# A nanobody interface with Sutterella wadsworthensis RusA

The starting design was a 118-residue nanobody set against a helical face of its target, a RusA family crossover junction endodeoxyribonuclease from Sutterella wadsworthensis. All structures and binding effects described here were computed, not measured.

Target sequence: MVKLNIPGTPQGKARPRFSRTGHAYTPDETRRYEARVAVLGKYAMCNRDIMRRAVKISILAAFPVPASYSQKRRAACLQGCERPAKKPDMDNIIKIICDGLNGIAWKDDAQVVEVSAAKTYAEFPSVTVYIEELS

Starting nanobody: EVQLVESGGRLVRTGGSLRLSCAASGSISSISADGWFRQAPGKEREVVALIILDFGDIWHADFVKGRFTISRDNAKNTVYLQMNSLKPEDTAVYYCAAFNRSSKKQYWGQGTQVTVSS

Co-folded model of the target and the binder:
């Protein structure tokens, strides 16, 4: 099992945009975050060979509590009584994590056969990823 | 084979500054990323700052943003961490790391202790 922690507010994969010449592109912030996922994935692999069998991933996306919330509401968020029903969408979070780890933890996204994911609040926002190669 | 050696860790007062150095020895022709990590007693190792050489990006964790700066001297194969406005929470062993694209190996130093007193 490989554990990866990506500090910072969870990001989602932006849908491709097109230039005036029709060329698809990804916004710079999305590209930078994905590169961070890749680098942290490399370090988390800890000299392991790339996974070549079926892979299960678990993603916990921890969001910051908005500064405008009352102390009572902040406590409710941190205790799990209120969850972040906000952008980015969970599917886009899953996508950017998988894109960043493709060719890093596993060879091909087709190897990912099981995904679990959740959004929560935390004092220090991050995304935690667990990666398990299934036999 | 590559060896990384950290230096510069010591005891400092709250609000003080330190500069950590990470010198690489051996053949290092294909480094794709450099990083500083830290581990406080009883806690997991956490990333502090990264240089992502393939993308030309520098990243700092939010808990050190504005206080710490990672930099690289390519001529000396040395990575630095400038640490300003130090807090007791910054007390940890600091490790440098490098990832070699060609060998797909990661390299870690043995760590340097930073202690921040009240």
């Amino acid at each position: 099992m490989v554990k990866l922690n990506i500090p910072g507010t969870p990001q989602g994969k932006a849908r491709p945009r097109f230039s005036r010449t029709g060329h698809a592109y990804t916004p710079d912030e999305t590209r930078r975050y994905e590169a961070r996922v890749a680098v942290l994935g490399k370090y988390a692999m800890c000299n392991r060979d790339i996974m070549r069998r079926a892979v299960k991933i678990s993603i916990l996306a921890a969001f910051p509590v908005p500064a405008s919330y009352s102390q009572k509401r902040r406590a409710a968020c941190l205790q799990g009584c209120e969850r972040p029903a906000k952008k980015p969408d969970m599917d886009n979070i899953i996508k950017i994590i998988c894109d960043g780890l493709n060719g890093i933890a596993w060879k091909d996204d087709a190897q990912v056969v099981e995904v679990s994911a959740a959004k929560t609040y935390a004092e220090f926002p991050s995304v935690t990823v667990y990666i398990e190669e299934l036999s | 084979e590559v060896q990384l050696v950290e230096s510069g860790g010591r005891l400092v007062r709250t609000g003080g500054s330190l500069r950590l150095s990470c010198a690489a020895s051996g053949s290092i022709s294909s480094i794709s990323a450099d990083g500083w990590f830290r581990q406080a007693p009883g806690k997991e190792r956490e990333v502090v700052a990264l240089i992502i050489l393939d993308f030309g990006d520098i990243w700092h964790a939010d808990f050190v943003k504005g206080r710490f700066t990672i930099s690289r001297d390519n001529a000396k194969n040395t990575v630095y961490l400038q640490m300003n406005s130090l807090k007791p929470e910054d007390t940890a062993v600091y490790y440098c790391a490098a990832f070699n694209r060609s060998s797909k190996k990661q390299y870690w130093g043995q760590g340097t202790q930073v202690t921040v007193s009240s």

Numbering is sequential along each chain, not by an antibody scheme. The target's Tyr43 lay against the binder's Phe37, Ala97, Gln106 and Trp108 and made backbone hydrogen bonds with binder Ala33 and Ala97. CDR2 covered the target helix from Arg32 to Leu40, while CDR3 reached the target's Lys42, Cys46 and Asn47. In the framework, Val47 rested on target Pro7 and Leu40, and Glu44 formed a salt bridge with target Lys3.

Each trial modified the best design so far, called the template, and was compared with it.

## CDR2 and the target helix

Trial 1 made Asp57→Ser + Lys104→Arg. The binder's Asp57 had formed salt bridges with target Arg32 and Arg36, and its Lys104 had grazed target Asn47. By the model's reckoning, the variant was about as good a binder as the template, which was kept. Ser57 only brushed target Arg32, and Arg104 found no steady partner. The salt bridges therefore seemed dispensable, at least in this pairing.

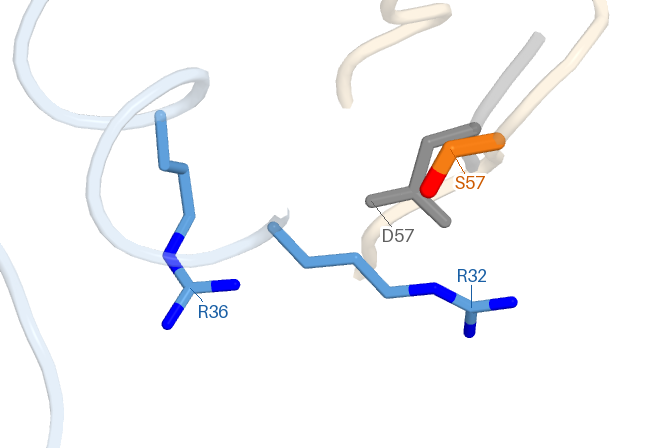
Asp57→Ser is shown beside target Arg32 and Arg36, with the old side chain gray, the new one orange and target residues blue. These views use one predicted model apiece and draw its polar contacts as dashes; the description keeps to bonds found in a majority of the models.

Trial 2 made Ile52→Asn + Phe55→Leu. Ile52 had rested on the target's Ala35, Arg36 and Val39, and Phe55 had skimmed its Arg31 and Arg32. Predicted target engagement improved, and the variant became the template. Asn52 lightly touched target Ala35 and Val39, and Leu55 just reached Ala35. These sparser contacts did not explain the gain, and neither substitution was tested alone.

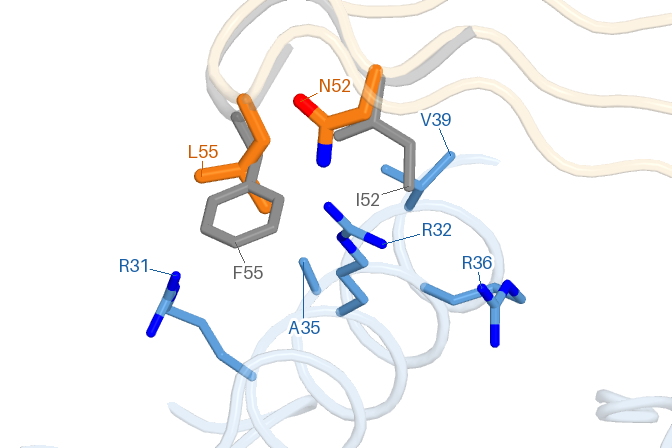
Ile52→Asn + Phe55→Leu is shown with target Arg31, Arg32, Ala35, Arg36 and Val39.

## The surface around target Tyr43

Trial 3 made Asp34→Leu + Leu53→Ile + Leu55→Tyr + Gln106→Ala. Gln106 had hydrogen-bonded to the backbone of target Lys42 and lain against Tyr43, Cys46 and Asn47. Binder Asp34 and Leu55 had grazed target Tyr43 and Ala35, respectively, while Leu53 had no lasting contact. The computed effect on binding was unfavorable, and the template stayed. Tyr55 settled against target Ala35, but Ala106 kept only target Tyr43. Losing the glutamine's hydrogen bonds may have hurt in this setting, although the other substitutions could have been responsible.

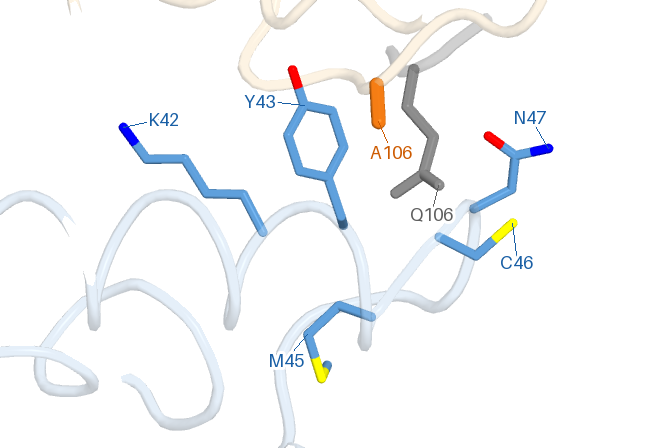
Gln106→Ala is shown with target Lys42, Tyr43, Met45, Cys46 and Asn47.

Trial 4 made Leu50→Val + Phe99→Lys. The binder's Leu50 had covered target Val39 and Leu40, and its Phe99 had leaned on target Lys42. The model rated the variant a far weaker binder than the template, and it was dropped. No reliable pose emerged. Valine may have been too short for the hydrophobic patch, and the new lysine may have been repelled by target Lys42.

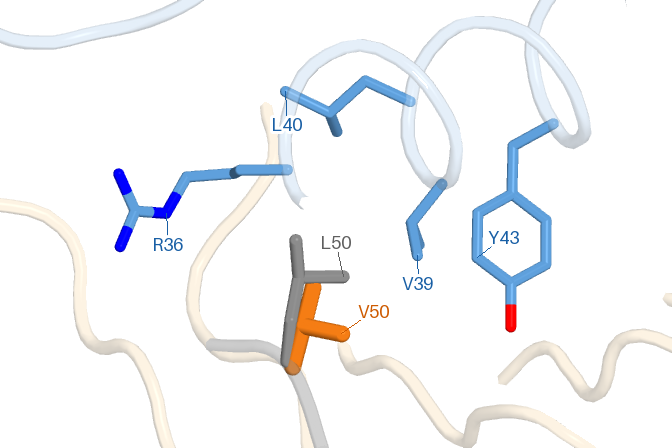
Leu50→Val is laid onto the template's pose beside target Arg36, Val39, Leu40 and Tyr43.

Trial 5 made Leu55→Gly + Ala97→Leu. Leu55 had brushed target Ala35, while Ala97 had sat against target Tyr43 and made a backbone hydrogen bond to it. Modelled engagement fell sharply, leaving the template unchanged. The variant could not be placed with confidence. Leucine plausibly crowded the tyrosine's niche, though glycine might also have loosened CDR2.

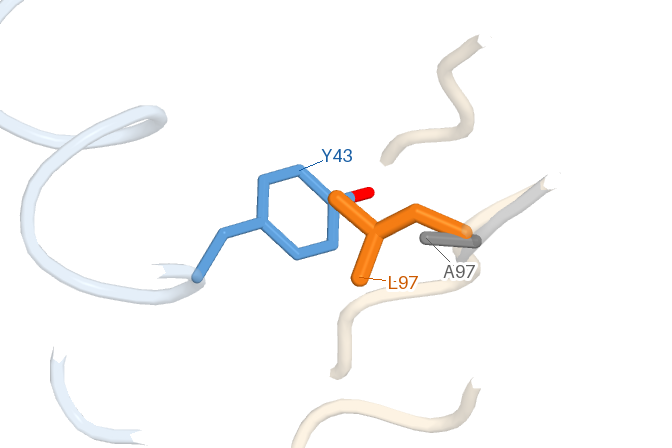
Ala97→Leu is laid onto the template's pose beside target Tyr43.

## The target's Arg32, Arg36 and Lys42

Trial 6 made Asp57→Trp + Ala98→Leu. Asp57 had paired with target Arg32 and Arg36, and Ala98 had just reached target Tyr43. The predicted effect was strongly unfavorable for binding, and the pair was discarded. The pose was too uncertain to assign contacts. Since serine had been tolerated at position 57, added bulk at either site seemed a likelier cause than lost charge.

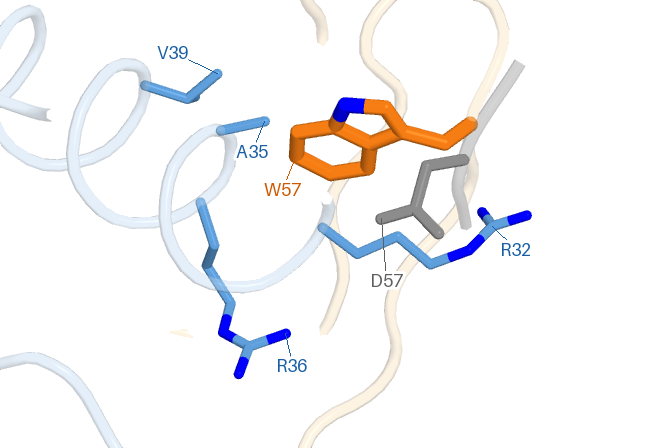
Asp57→Trp is shown with target Arg32, Ala35, Arg36 and Val39.

Trial 7 made Asp57→Tyr + Phe99→Tyr, replacing the same salt-bridging aspartate and the ring beside target Lys42. By the model's reckoning, the variant bound far more weakly than the template, which stood. Tyr57 lay along target Arg32, Ala35 and Arg36 and hydrogen-bonded to Arg36, and Tyr99 stayed on target Lys42. However, binder Ala33 lost its backbone hydrogen bond to target Tyr43. The larger side chains may have gained local contact while shifting the rest of the binder.

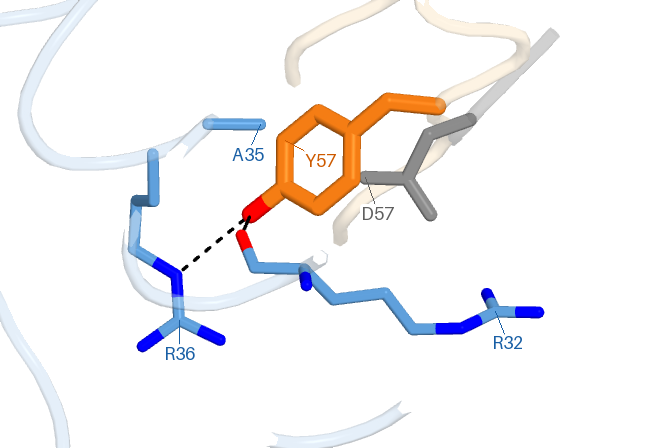
Asp57→Tyr is shown with target Arg32, Ala35 and Arg36.

Trial 8 made Ser32→Gly + Phe99→Val. Both binder residues had met target Lys42, the serine only faintly. Predicted engagement was reduced, and the template was retained. Val99 contacted target Lys42 and Tyr43, Gly32 had no steady partner, and binder Ala33 again lost its hydrogen bond. A more flexible CDR1 or the missing aromatic ring could have accounted for the decline.

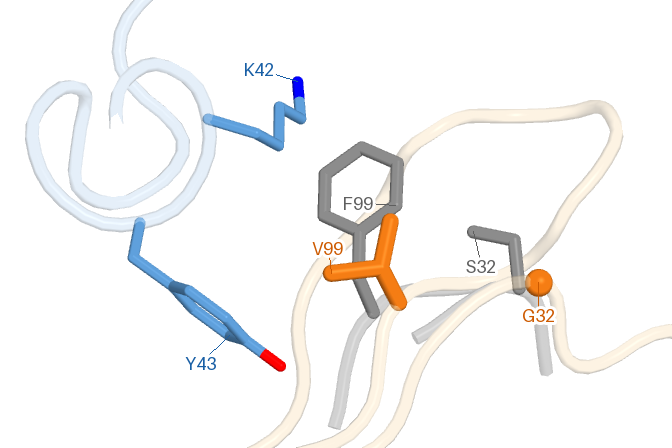
Ser32→Gly + Phe99→Val is shown with target Lys42 and Tyr43.

Trial 9 made Ser32→Asn + Lys104→Ile, at positions that had grazed target Lys42 and Asn47, respectively. The computed effect was unfavorable for binding, so neither was kept. Ile104 still skimmed target Asn47, but Asn32 made no lasting contact, and neighboring Ala33 lost its hold on target Val39 and Tyr43. Both replacements of binder Ser32 thus coincided with a disturbed Ala33, hinting that serine helped shape CDR1.

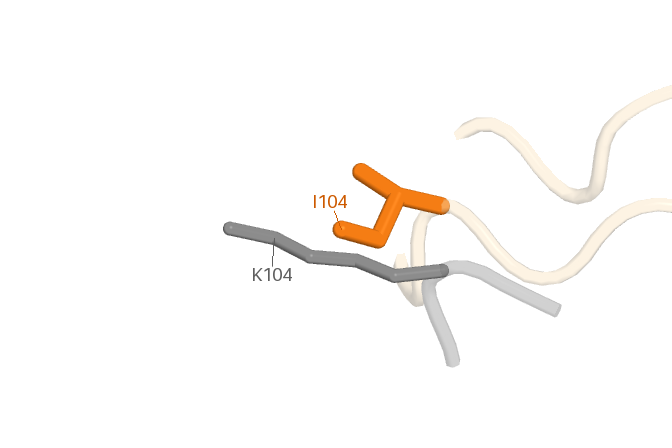
Lys104→Ile is shown with no target residue close enough to be drawn.

Trial 10 made Trp59→Lys + Ala97→Trp + Phe99→Gln + Gln106→Asp. Trp59 had covered target Pro7 and Arg36, while the CDR3 residues together had engaged target Lys42, Tyr43, Cys46 and Asn47. The model judged the variant a much weaker binder than the template, and it was set aside. It had no dependable pose. Removing aromatic surface while forcing tryptophan into an alanine's space probably disrupted the fit, but no single substitution could be blamed.

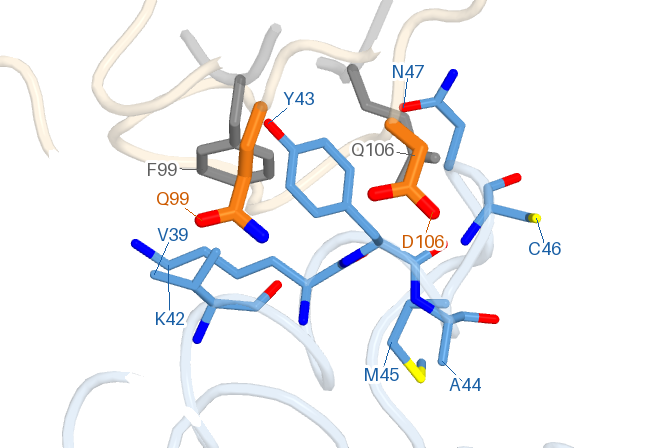
Phe99→Gln + Gln106→Asp is laid onto the template's pose near target Val39, Lys42, Tyr43, Cys46 and Asn47.

## CDR3, the target loops and the interface rim

Trial 11 made Asn100→Met + Ser102→Asp + Lys104→Arg + Gln106→Ala. Asn100 and Ser102 had lacked steady contacts, Lys104 had brushed target Asn47, and Gln106 had engaged target Lys42, Tyr43, Cys46 and Asn47. Predicted engagement improved, and all four substitutions entered the template.

Arg104 now lay against the target's loop residues Ile50 and Ile104. Backbone hydrogen bonds joined binder Met100, Ala106 and Arg45 to target Lys42, Asn47 and Tyr43, respectively, while Asp102 stayed free. Binder Phe99 gained target Val39, although binder Ala33 lost its contacts and Leu50 left target Leu40. Arg104 and Ala106 had each appeared earlier without a gain, so the benefit probably depended on a combination that reseated CDR3.

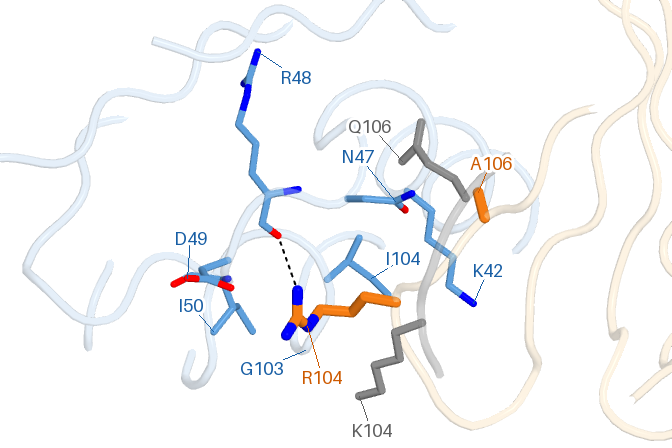
Lys104→Arg + Gln106→Ala is shown with target residues including Lys42, Asn47, Ile50 and Ile104.

Trial 12 made Leu53→Ile + Met100→Glu + Arg101→Lys + Arg104→Lys. Leu53 had no regular partner, Met100 had hydrogen-bonded to target Lys42, Arg101 had grazed that lysine, and Arg104 had rested on target Ile50 and Ile104. The modelled effect was unfavorable for binding, and the template stayed. None of the new residues held a steady contact. Binder Ala33 and Leu50 regained packing on the helix, but its Arg45 lost the hydrogen bond to target Tyr43, and Phe99 left target Val39 and Tyr43. The new CDR3 arrangement appeared to have come undone.

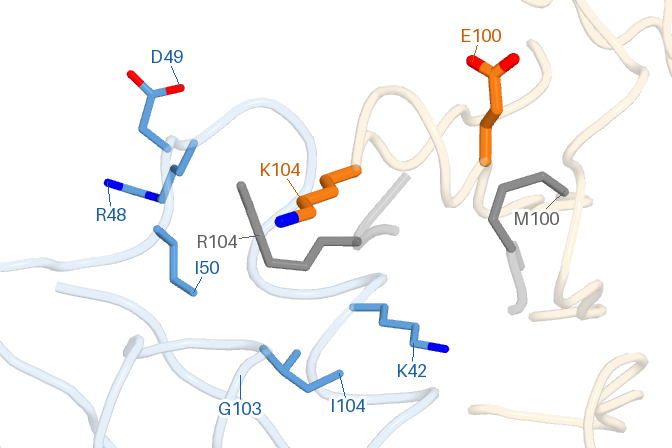
Met100→Glu + Arg104→Lys is shown with target residues including Lys42, Ile50 and Ile104.

Trial 13 made Leu55→Thr + Trp59→Leu + Arg101→Glu + Lys105→Gly. Trp59 had lain on target Pro7 and Arg36. The others had made glancing contacts: Leu55 with target Arg31, Arg32 and Ala35, Arg101 with target Lys42, and Lys105 with target Asn47. By the model's reckoning, the variant was a far weaker binder than the template, and it was rejected.

Leu59 kept the tryptophan's partners, Glu101 made a backbone hydrogen bond to target Lys42, and binder Ala33 and Asp62 picked up target Val39 and Phe124. However, binder Leu50 left target Val39, Asp57 lost its salt bridge to target Arg32, and Arg104 slipped off target Ile104. These scattered changes suggested a shifted pose, perhaps partly because leucine offered less surface than tryptophan.

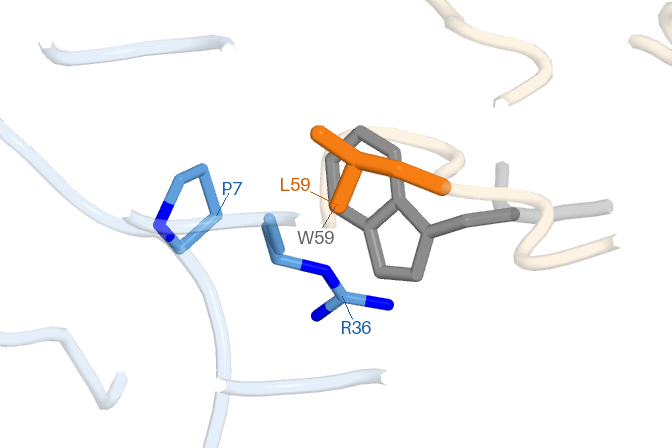
Trp59→Leu is shown with target Pro7 and Arg36.

Trial 14 made Ile28→Val + Gly56→Asp, at positions with no steady target contact. Computed engagement improved, and the variant became the template. Neither new residue held the target, so the contacts left the gain unexplained. Extra negative charge in CDR2 might have suited the arginine-rich helix at a distance.

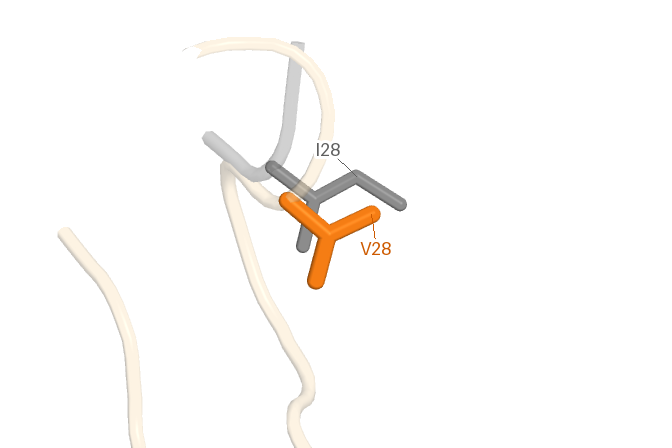
Ile28→Val is shown with no target residue close enough to be drawn.

Trial 15 made Arg101→Lys + Arg104→Lys. Arg101 had skimmed target Lys42, and Arg104 had lain on target Ile50 and Ile104, close to the like charge of target Arg52. The predicted effect was unfavorable for binding, and the template was kept. Neither lysine found a lasting partner. Binder Arg45 and Met100 lost their backbone hydrogen bonds, although its Ala33, Ala97 and Ala106 gained packing on the helix. Because charge was conserved, arginine's reach and flat guanidinium group probably mattered at one or both positions.

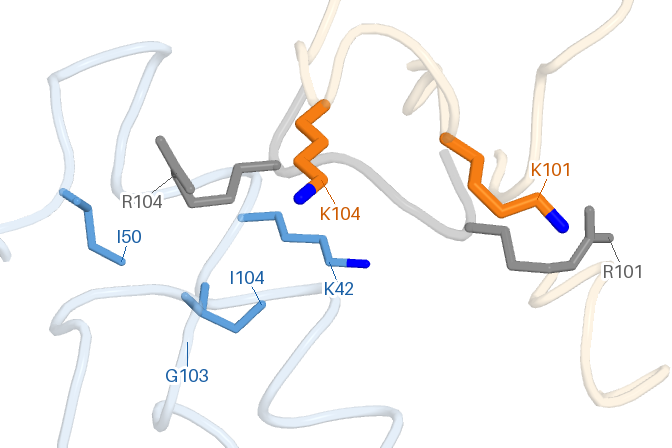
Arg101→Lys + Arg104→Lys is shown with target Lys42, Ile50, Gly103 and Ile104.

## The whole interface

The best design came from trial 14 and carried Ile28→Val + Ile52→Asn + Phe55→Leu + Gly56→Asp + Asn100→Met + Ser102→Asp + Lys104→Arg + Gln106→Ala. It was predicted to bind far better than the starting design, with a confidently modelled interface.

Final nanobody: EVQLVESGGRLVRTGGSLRLSCAASGSVSSISADGWFRQAPGKEREVVALINLDLDDIWHADFVKGRFTISRDNAKNTVYLQMNSLKPEDTAVYYCAAFMRDSRKAYWGQGTQVTVSS

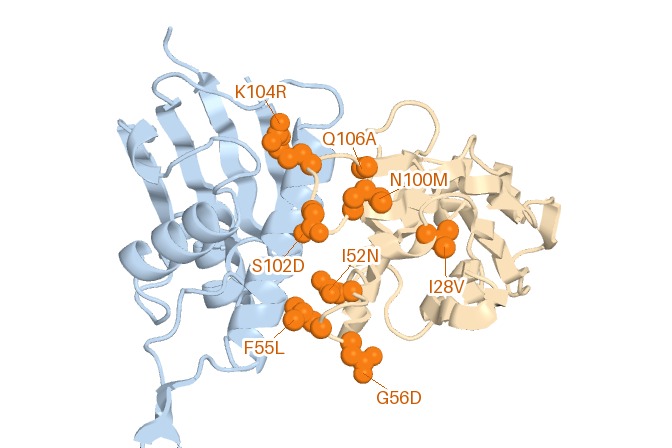
The final complex is shown with the target pale blue, the binder pale orange and side chains that differ from the start as orange spheres.

The predictions favored a hydrophobic binder face over the target helix: Phe37, Phe99 and Trp108 around target Tyr43, with the binder's Val47, Leu50 and Trp59 spanning target Pro7, Arg36, Val39 and Leu40. Binder Asp57 complemented target Arg32 and Arg36, although serine appeared tolerable. In the remodelled CDR3, the favored arrangement placed Arg104 on target Ile50 and Ile104. Backbone hydrogen bonds tied binder Met100 and Ser103 to target Lys42, and binder Arg45 to target Tyr43.

The predictions disfavored binders with aromatic residues at 57, bulk at 97 or 98, smaller residues at 50 or 59, replacements of Ser32 or Phe99, or lysines in place of both Arg101 and Arg104. Every trial combined substitutions, so these preferences remained inferences about individual positions.